# Minibinder mutations against fluoroacetyl-CoA thioesterase

The target was fluoroacetyl-CoA thioesterase from Alphaproteobacteria, possibly a single domain of it.

Target sequence: MVQTLEVGATHTLDVLVTDANTAAHLAENGETLPPVFATPFMLAAMERACAAILSTTLEDGDVSVGAKIDVSHVAPSPVGVEVLTTARFTDREGPLYWFDVSAKDPGGLIGKGRIARAILSMDNLMARAEVRR

Starting minibinder: SAKLVLRFGPDPESQRRAFRTMRRILAAATAGVRVRYDAFDENGEPAATLTVETDDPALIARF

Predicted structure:
């Protein structure tokens, strides 16, 4: 039923840079920030790519969550370009699933690093969240 | 380059301050940053740490 997770498994996401995912859009209280792709959206795309790889191997009732990030964002991307974000599964370290991640725009590499995700019971996660009401 | 380390403490107010700071820094971050995050301590307990290294000291100067 659940697919075996192979070292080297990959997933690529395509993210269009729009006004909505720039640092300028996130600016508050009169801040001046550049109208380029903001780091949190690059990280989110990288996490989504990792999660997509794990989703094919998750048992019913499980979910993956972010556990570790070590990523550099090295080039700015303007509104209107597409960012291709790729994750590749590299190894397992105890409860952690490690991925190499990279993101590219038409000008080349814009970010890279490593991400770890953990697998948890959805029910247990939601129970912990509910006690915070 | 400049570096900021946020530790999400065990008490609710410490965590709320750290989340607000994290949100503000990451919202302003663009190229020229390295972001490191750990959700758990060495014992596997929820105890997050965020590190932001940046070429632009103004990004973190208010924190």
């Amino acid at each position: 039923m659940v697919q075996t997770l192979e070292v080297g498994a990959t997933h690529t996401l395509d993210v269009l840079v729009t006004d909505a995912n720039t640092a300028a859009h996130l600016a508050e209280n009169g801040e001046t920030l550049p109208p380029v792709f903001a780091t949190p959206f690059m990280l989110a795309a990288m996490e989504r790519a990792c999660a997509a790889i794990l989703s094919t191997t998750l048992e019913d009732g499980d979910v993956s969550v972010g556990a570790k990030i070590d990523v550099s964002h090295v080039a700015p991307s303007p509104v209107g370009v597409e960012v291709l974000t790729t994750a590749r599964f590299t190894d397992r370290e105890g409860p952690l699933y490690w991925f190499d991640v990279s993101a590219k725009d038409p000008g080349g590499l814009i970010g890279k690093g490593r991400i770890a995700r953990a697998i948890l019971s959805m029910d247990n996660l939601m129970a912990r969240a509910e006690v915070r009401r | 380059s400049a570096k900021l380390v946020l530790r999400f403490g065990p008490d609710p107010e410490s965590q709320r301050r750290a989340f607000r700071t994290m949100r503000r820094i990451l919202a302003a971050a663009t190229a020229g940053v390295r972001v490191r995050y750990d959700a758990f301590d060495e014992n596997g307990e929820p105890a997050a740490t965020l590190t932001v290294e940046t070429d632009d000291p103004a990004l973190i100067a208010r924190f």

All structures and binding effects described here were predicted by computation, and none is an experimental finding.

## E13D+A28G

In the computational screen, E13D+A28G was predicted to weaken binding relative to the starting sequence, which remained the working design. Binder position 13, in the first helix, made no lasting target contact as either acid. At the end of that helix, binder A28 had rested against target L33, which glycine only grazed. The backbone hydrogen bond from binder T30 moved from target T39 to H73, and binder V35 lost contact with target L43. The loss of nonpolar packing may have been the cost, though the mutations were not separated here.

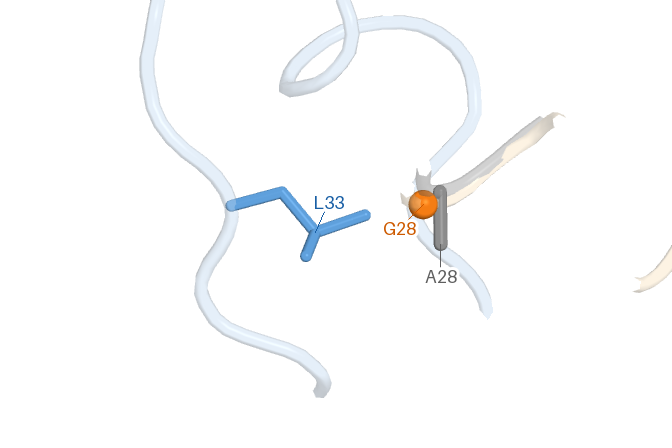
A28G beside target L33, with the old side chain in gray, the new one in orange and target residues in blue. Dashes in these pictures mark polar contacts in a single prediction; the text goes by what most predictions agree on, which may be fewer bonds.

## E13D+A29S

Predicted binding under E13D+A29S was about the same as before, and neither mutation was kept. Binder D13 again found no steady partner. In the loop after the helix, binder S29 preserved the backbone hydrogen bonds that alanine had made with target T39 and added some packing against it. A small side chain seemed to fit here, and the tolerance of D13 pointed to glycine as the likelier problem in the previous mutant.

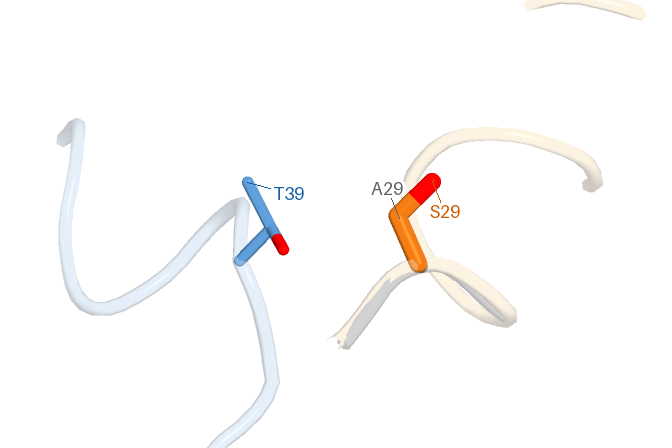
A29S beside target T39.

## R36Q

The R36Q mutant was a predicted binder comparable to the working design and was not adopted. Position 36 lay in the binder's second strand, which paired with a target strand through backbone hydrogen bonds. Arginine and glutamine both leaned against target D70. The salt bridge to that aspartate came from binder R34, which may explain why the charge at 36 was dispensable.

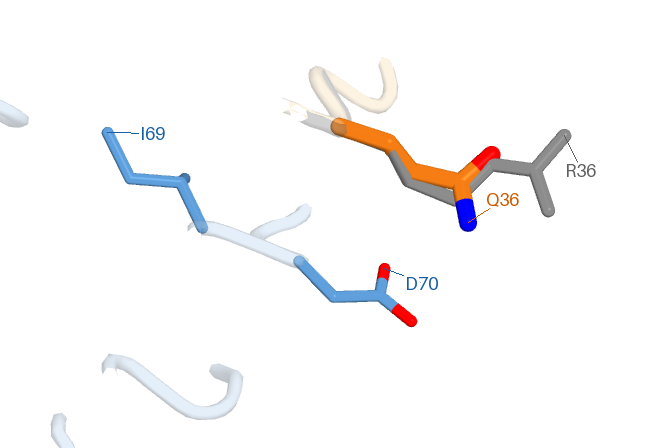
R36Q with target I69 and D70.

## A29I

The modelled interface for A29I was likely worse than that of the working design, so alanine stayed. Isoleucine touched target T39 but lost the backbone hydrogen bonds to it. Binder A28 also came away from target L33, and binder V33 from target T39. Unlike serine, isoleucine is bulky and branches right next to the backbone, which probably kept the loop from settling into its hydrogen-bonding position.

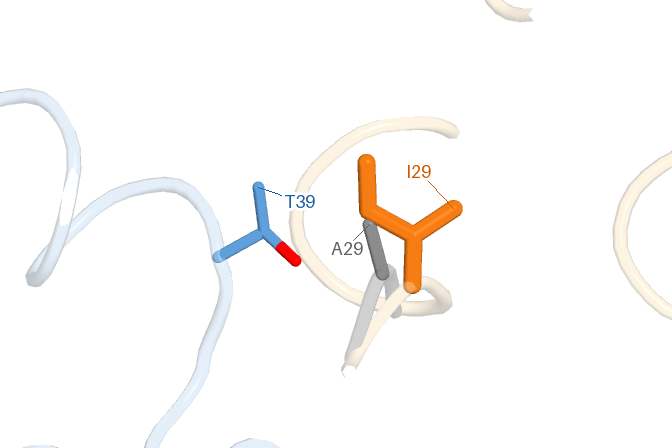
A29I beside target T39.

## L26A

There was reason to expect that L26A would weaken binding, and it was dropped. Binder L26, in the first helix, had lain against target P40. Alanine still reached that proline, so no partner was lost outright. The shorter side chain presumably covered less of the ring's nonpolar surface.

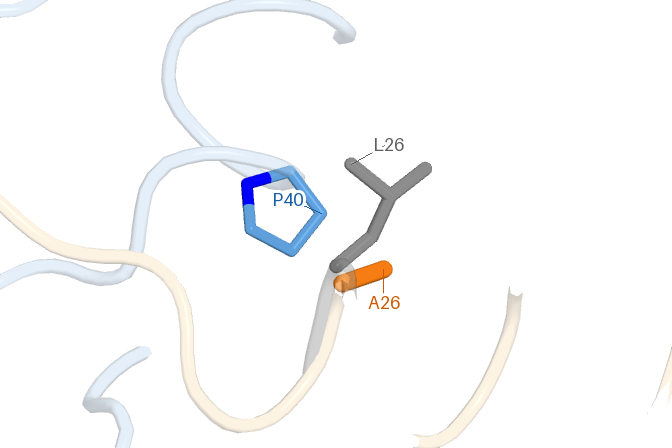
L26A beside target P40.

## A27R

It seemed from the prediction that A27R raised affinity, and this mutant became the working design. Binder A27, near the end of the helix, had touched only target L26. Arginine kept that contact, hydrogen-bonded to the same residue's backbone, lay along target E28 and formed salt bridges with target E28 and E31. The site suited arginine's chemistry, with a leucine for its hydrocarbon stem and an acidic loop for its charged tip. These gains apparently outweighed the loss of contact between binder L26 and target P40.

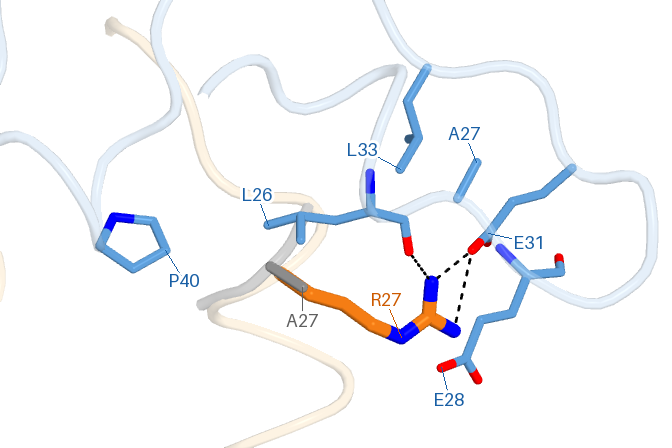
A27R with target L26, E28, E31 and their neighbors.

## R27A+A39K

The screen predicted much weaker binding for R27A+A39K, and the working design was unchanged. Returning binder position 27 to alanine removed the salt bridges and the hydrogen bond, leaving only the contact with target L26. In the loop after the second strand, binder K39 kept alanine's packing and backbone pairing with target A67 and added a hydrogen bond to the backbone of target G66. Losing arginine probably explained at least part of the decline, and the lysine's own effect could not be separated.

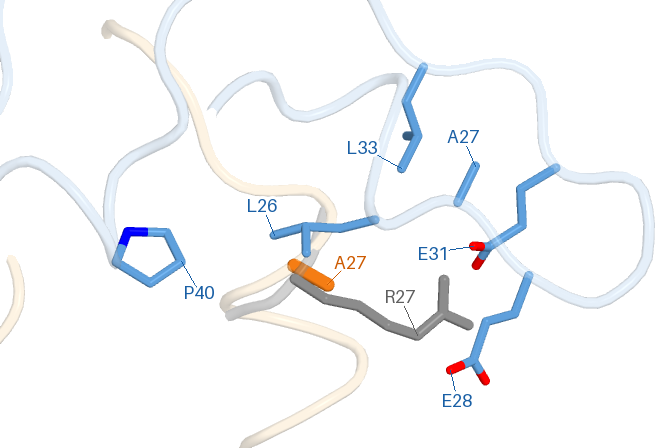
R27A with target L26, E28, E31 and their neighbors.

## E13D+A28G on the R27 background

With R27 present, predicted binding under E13D+A28G was improved, and both mutations entered the working design. Binder D13 now met target R132 in a salt bridge, although binder R16 also came near that like charge. Binder G28 only brushed target A23 and L33, while binder M22 reached target I69 and binder L26 regained target P40.

As before, the hydrogen bond from binder T30 to target T39 was lost, with H73 as its partner instead, and binder V35 left target L43. Binder R23 also lost its salt bridge to target E28. One reading was that glycine let the helix sit differently, which paid off only with R27 holding the acidic loop. Neither mutation could be credited alone, but the same pair had given opposite results on two backgrounds.

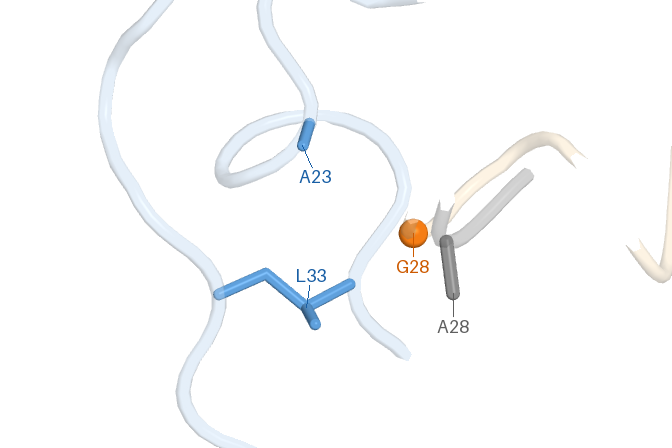
A28G with target A23 and L33.

## M22I+L26F

The M22I+L26F mutant was a far weaker predicted binder than the working design and was discarded. Both mutations lay in the binder's helix. Isoleucine lost methionine's contact with target I69, and phenylalanine touched target P40 but not T39, where leucine had reached both. The salt bridge from binder D13 to target R132 disappeared, and the hydrogen bond from binder T30 returned to target T39. The residues stayed hydrophobic, so shape was the likely issue, though either mutation could have been responsible.

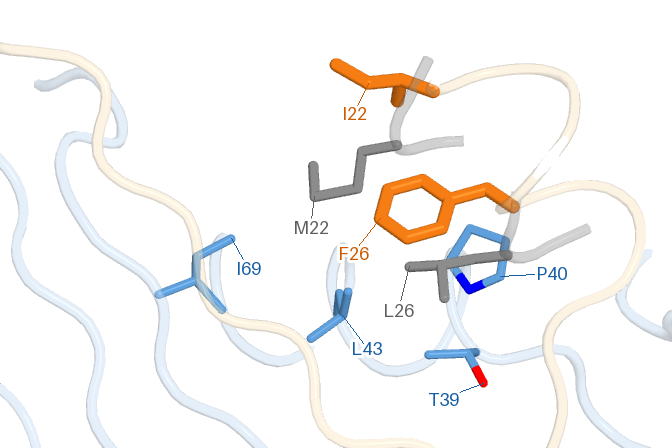
M22I+L26F with target T39, P40, L43 and I69.

## A29L+T30F

For A29L+T30F, the modelled interface was likely poorer than that of the working design, and the pair was not kept. Locally the loop looked well accommodated. Binder L29 retained the backbone hydrogen bonds to target T39, which isoleucine had not. Binder F30 added target A23 and P34 to threonine's contact with V36, and its backbone bonded to target T39 instead of H73.

Farther away, despite new contacts such as binder Q15 with target R132, binder D13 lost its salt bridge and binder M22 left target I69. Extra bulk in the loop may have been accommodated at the helix's expense.

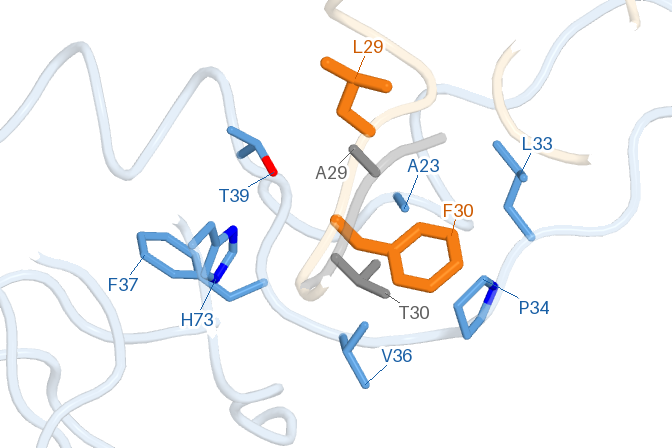
A29L+T30F with target A23, P34, V36, T39, H73 and their neighbors.

## R27A+A29N

There were grounds to expect much weaker binding from R27A+A29N, so the working design stood. Binder A27 again kept only the contact with target L26. Binder N29 hydrogen-bonded to target T39 and the backbone of target H73, but the backbone-to-backbone bond with T39 was gone. Binder D13, M22 and T30 lost their respective interactions with target R132, I69 and V36. A new salt bridge from binder R62 to target E31 evidently did not compensate. The result fitted a need for R27, though asparagine may have contributed.

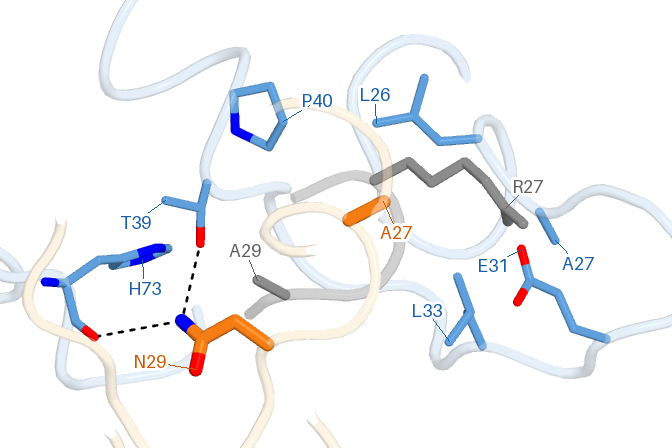
R27A+A29N with target L26, E31, T39, H73 and their neighbors.

## R27H

R27H appeared to leave predicted affinity far lower, and arginine was retained. Histidine still touched target L26 and hydrogen-bonded to target E31, but it lost the salt bridges, the packing against target E28 and the bond to the backbone of target L26. Histidine is shorter and mostly neutral at physiological pH. This single mutation suggested that the site needed reach and positive charge, and that polarity alone was insufficient.

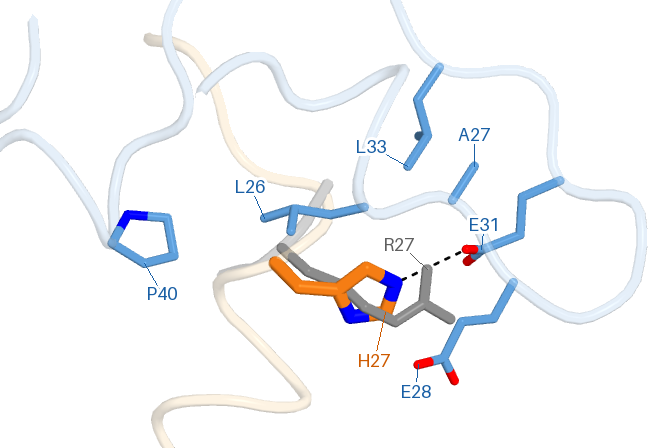
R27H with target L26, E28, E31 and their neighbors.

## G28L

In the screen, G28L was predicted to weaken binding sharply, and glycine stayed. Leucine made fuller contact with target L33. The bond from binder T30 to target T39 and the contact of binder V35 with target L43 both returned, as in the starting design. Meanwhile binder D13 lost its salt bridge to target R132, and binder M22 lost target I69. Because only position 28 had changed, this supported the idea that, on this background, the absence of a side chain let the helix reach those partners.

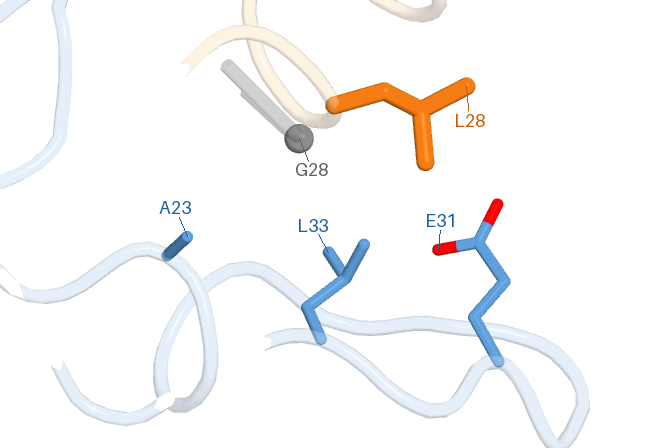
G28L with target A23, E31 and L33.

## P12Q

Modelled binding under P12Q was impaired, and the mutation was set aside. Binder P12, in the loop just before the helix, had only skimmed target R128. Glutamine came similarly close to target R128, V131 and R132 without forming a firm interaction. The contacts did not explain the decline. Proline's rigidity may have helped to start the helix and position neighboring D13.

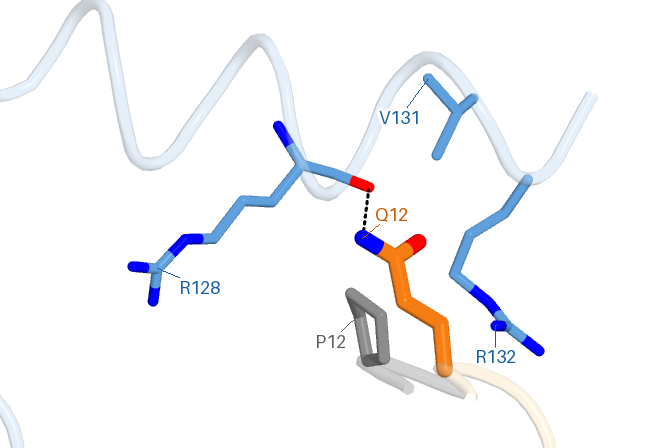
P12Q with target R128, V131 and R132.

## L26R+R27Y

The L26R+R27Y mutant was predicted to be a much weaker binder than the working design and was not carried forward. It could not be placed reliably on the target, so no new contacts could be read. It put a charge where binder L26 had covered target T39 and P40, and it removed the charge with which binder R27 had engaged target E28 and E31. Either change could plausibly have unsettled the interface.

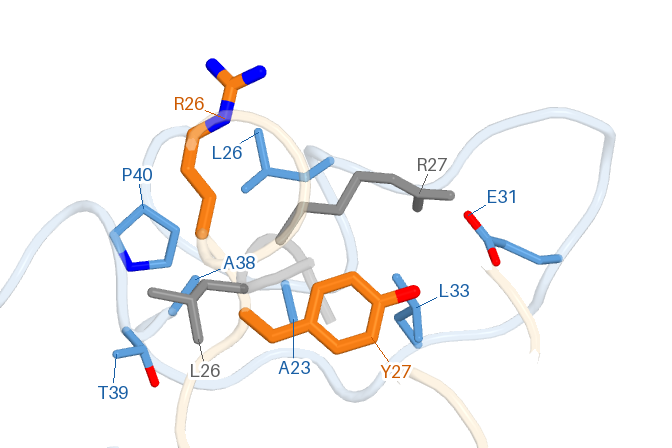
L26R+R27Y laid onto the working design's pose, with target L26, E31, T39, P40 and their neighbors.

## R23F

With R23F, the predicted interface was likely better than that of the working design, and the mutation was kept. Binder R23, in the helix, had already lost its salt bridge to target E28 and was only glancing off target P40. Phenylalanine settled against both target L26 and P40, probably because an aromatic ring suited this nonpolar patch better than an unpaired charge. The gain came despite binder V33 leaving target T39 and binder F40 leaving target A67.

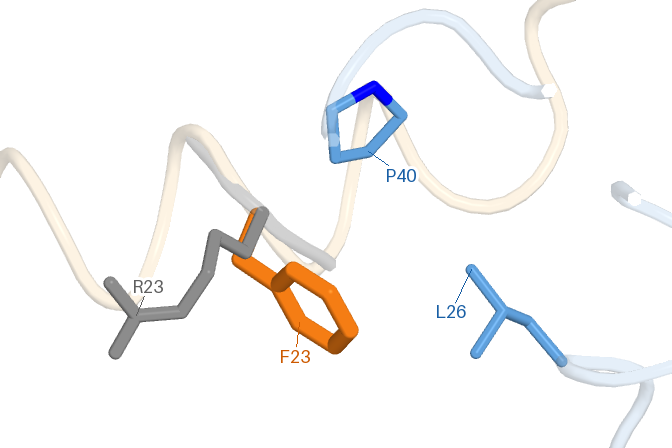
R23F with target L26 and P40.

## The resulting design and the target's preferences

The best design overall carried E13D+R23F+A27R+A28G. It was predicted to bind far better than the starting minibinder, with a confidently modelled interface.

Final sequence: SAKLVLRFGPDPDSQRRAFRTMFRILRGATAGVRVRYDAFDENGEPAATLTVETDDPALIARF

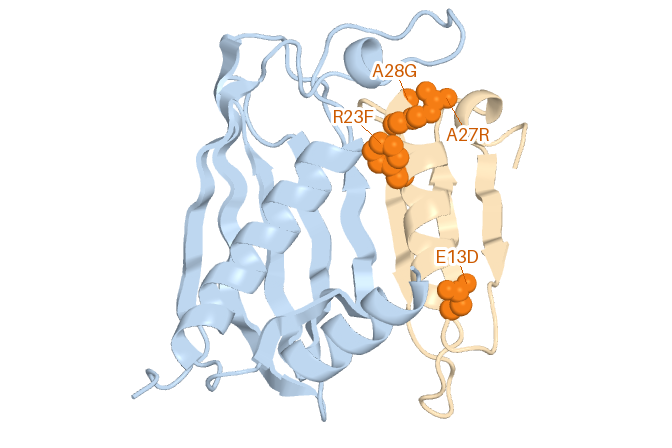
The whole final complex, with the target in pale blue, the binder in pale orange and side chains that differ from the start as orange spheres.

The predictions favored a binder built on strand pairing, with the backbone of binder G32, V33, V35, Y37 and A39 bonded to target H73, V71, I69 and A67. Binder R34 and D38 supplied complementary charges for target D70 and K68, although these were never varied. Binder position 36 accepted a neutral glutamine.

On the helix, the clearest preference was for arginine at binder position 27, facing target E28 and E31. Hydrophobic residues were favored beside it, with binder F23 against target L26 and P40 and binder L26 against target T39 and P40. With R27 in place, the models preferred G28 together with D13, an arrangement that brought the aspartate to target R132 and binder M22 to target I69. Binder position 29 did best with alanine or serine, which preserved its backbone bonds to target T39.

The predictions argued against removing the charge at binder position 27, shrinking L26, replacing P12 with glutamine or adding bulk across positions 28 to 30. Additional local contacts were not favored when they came with the loss of the helix's hold on target I69 and R132.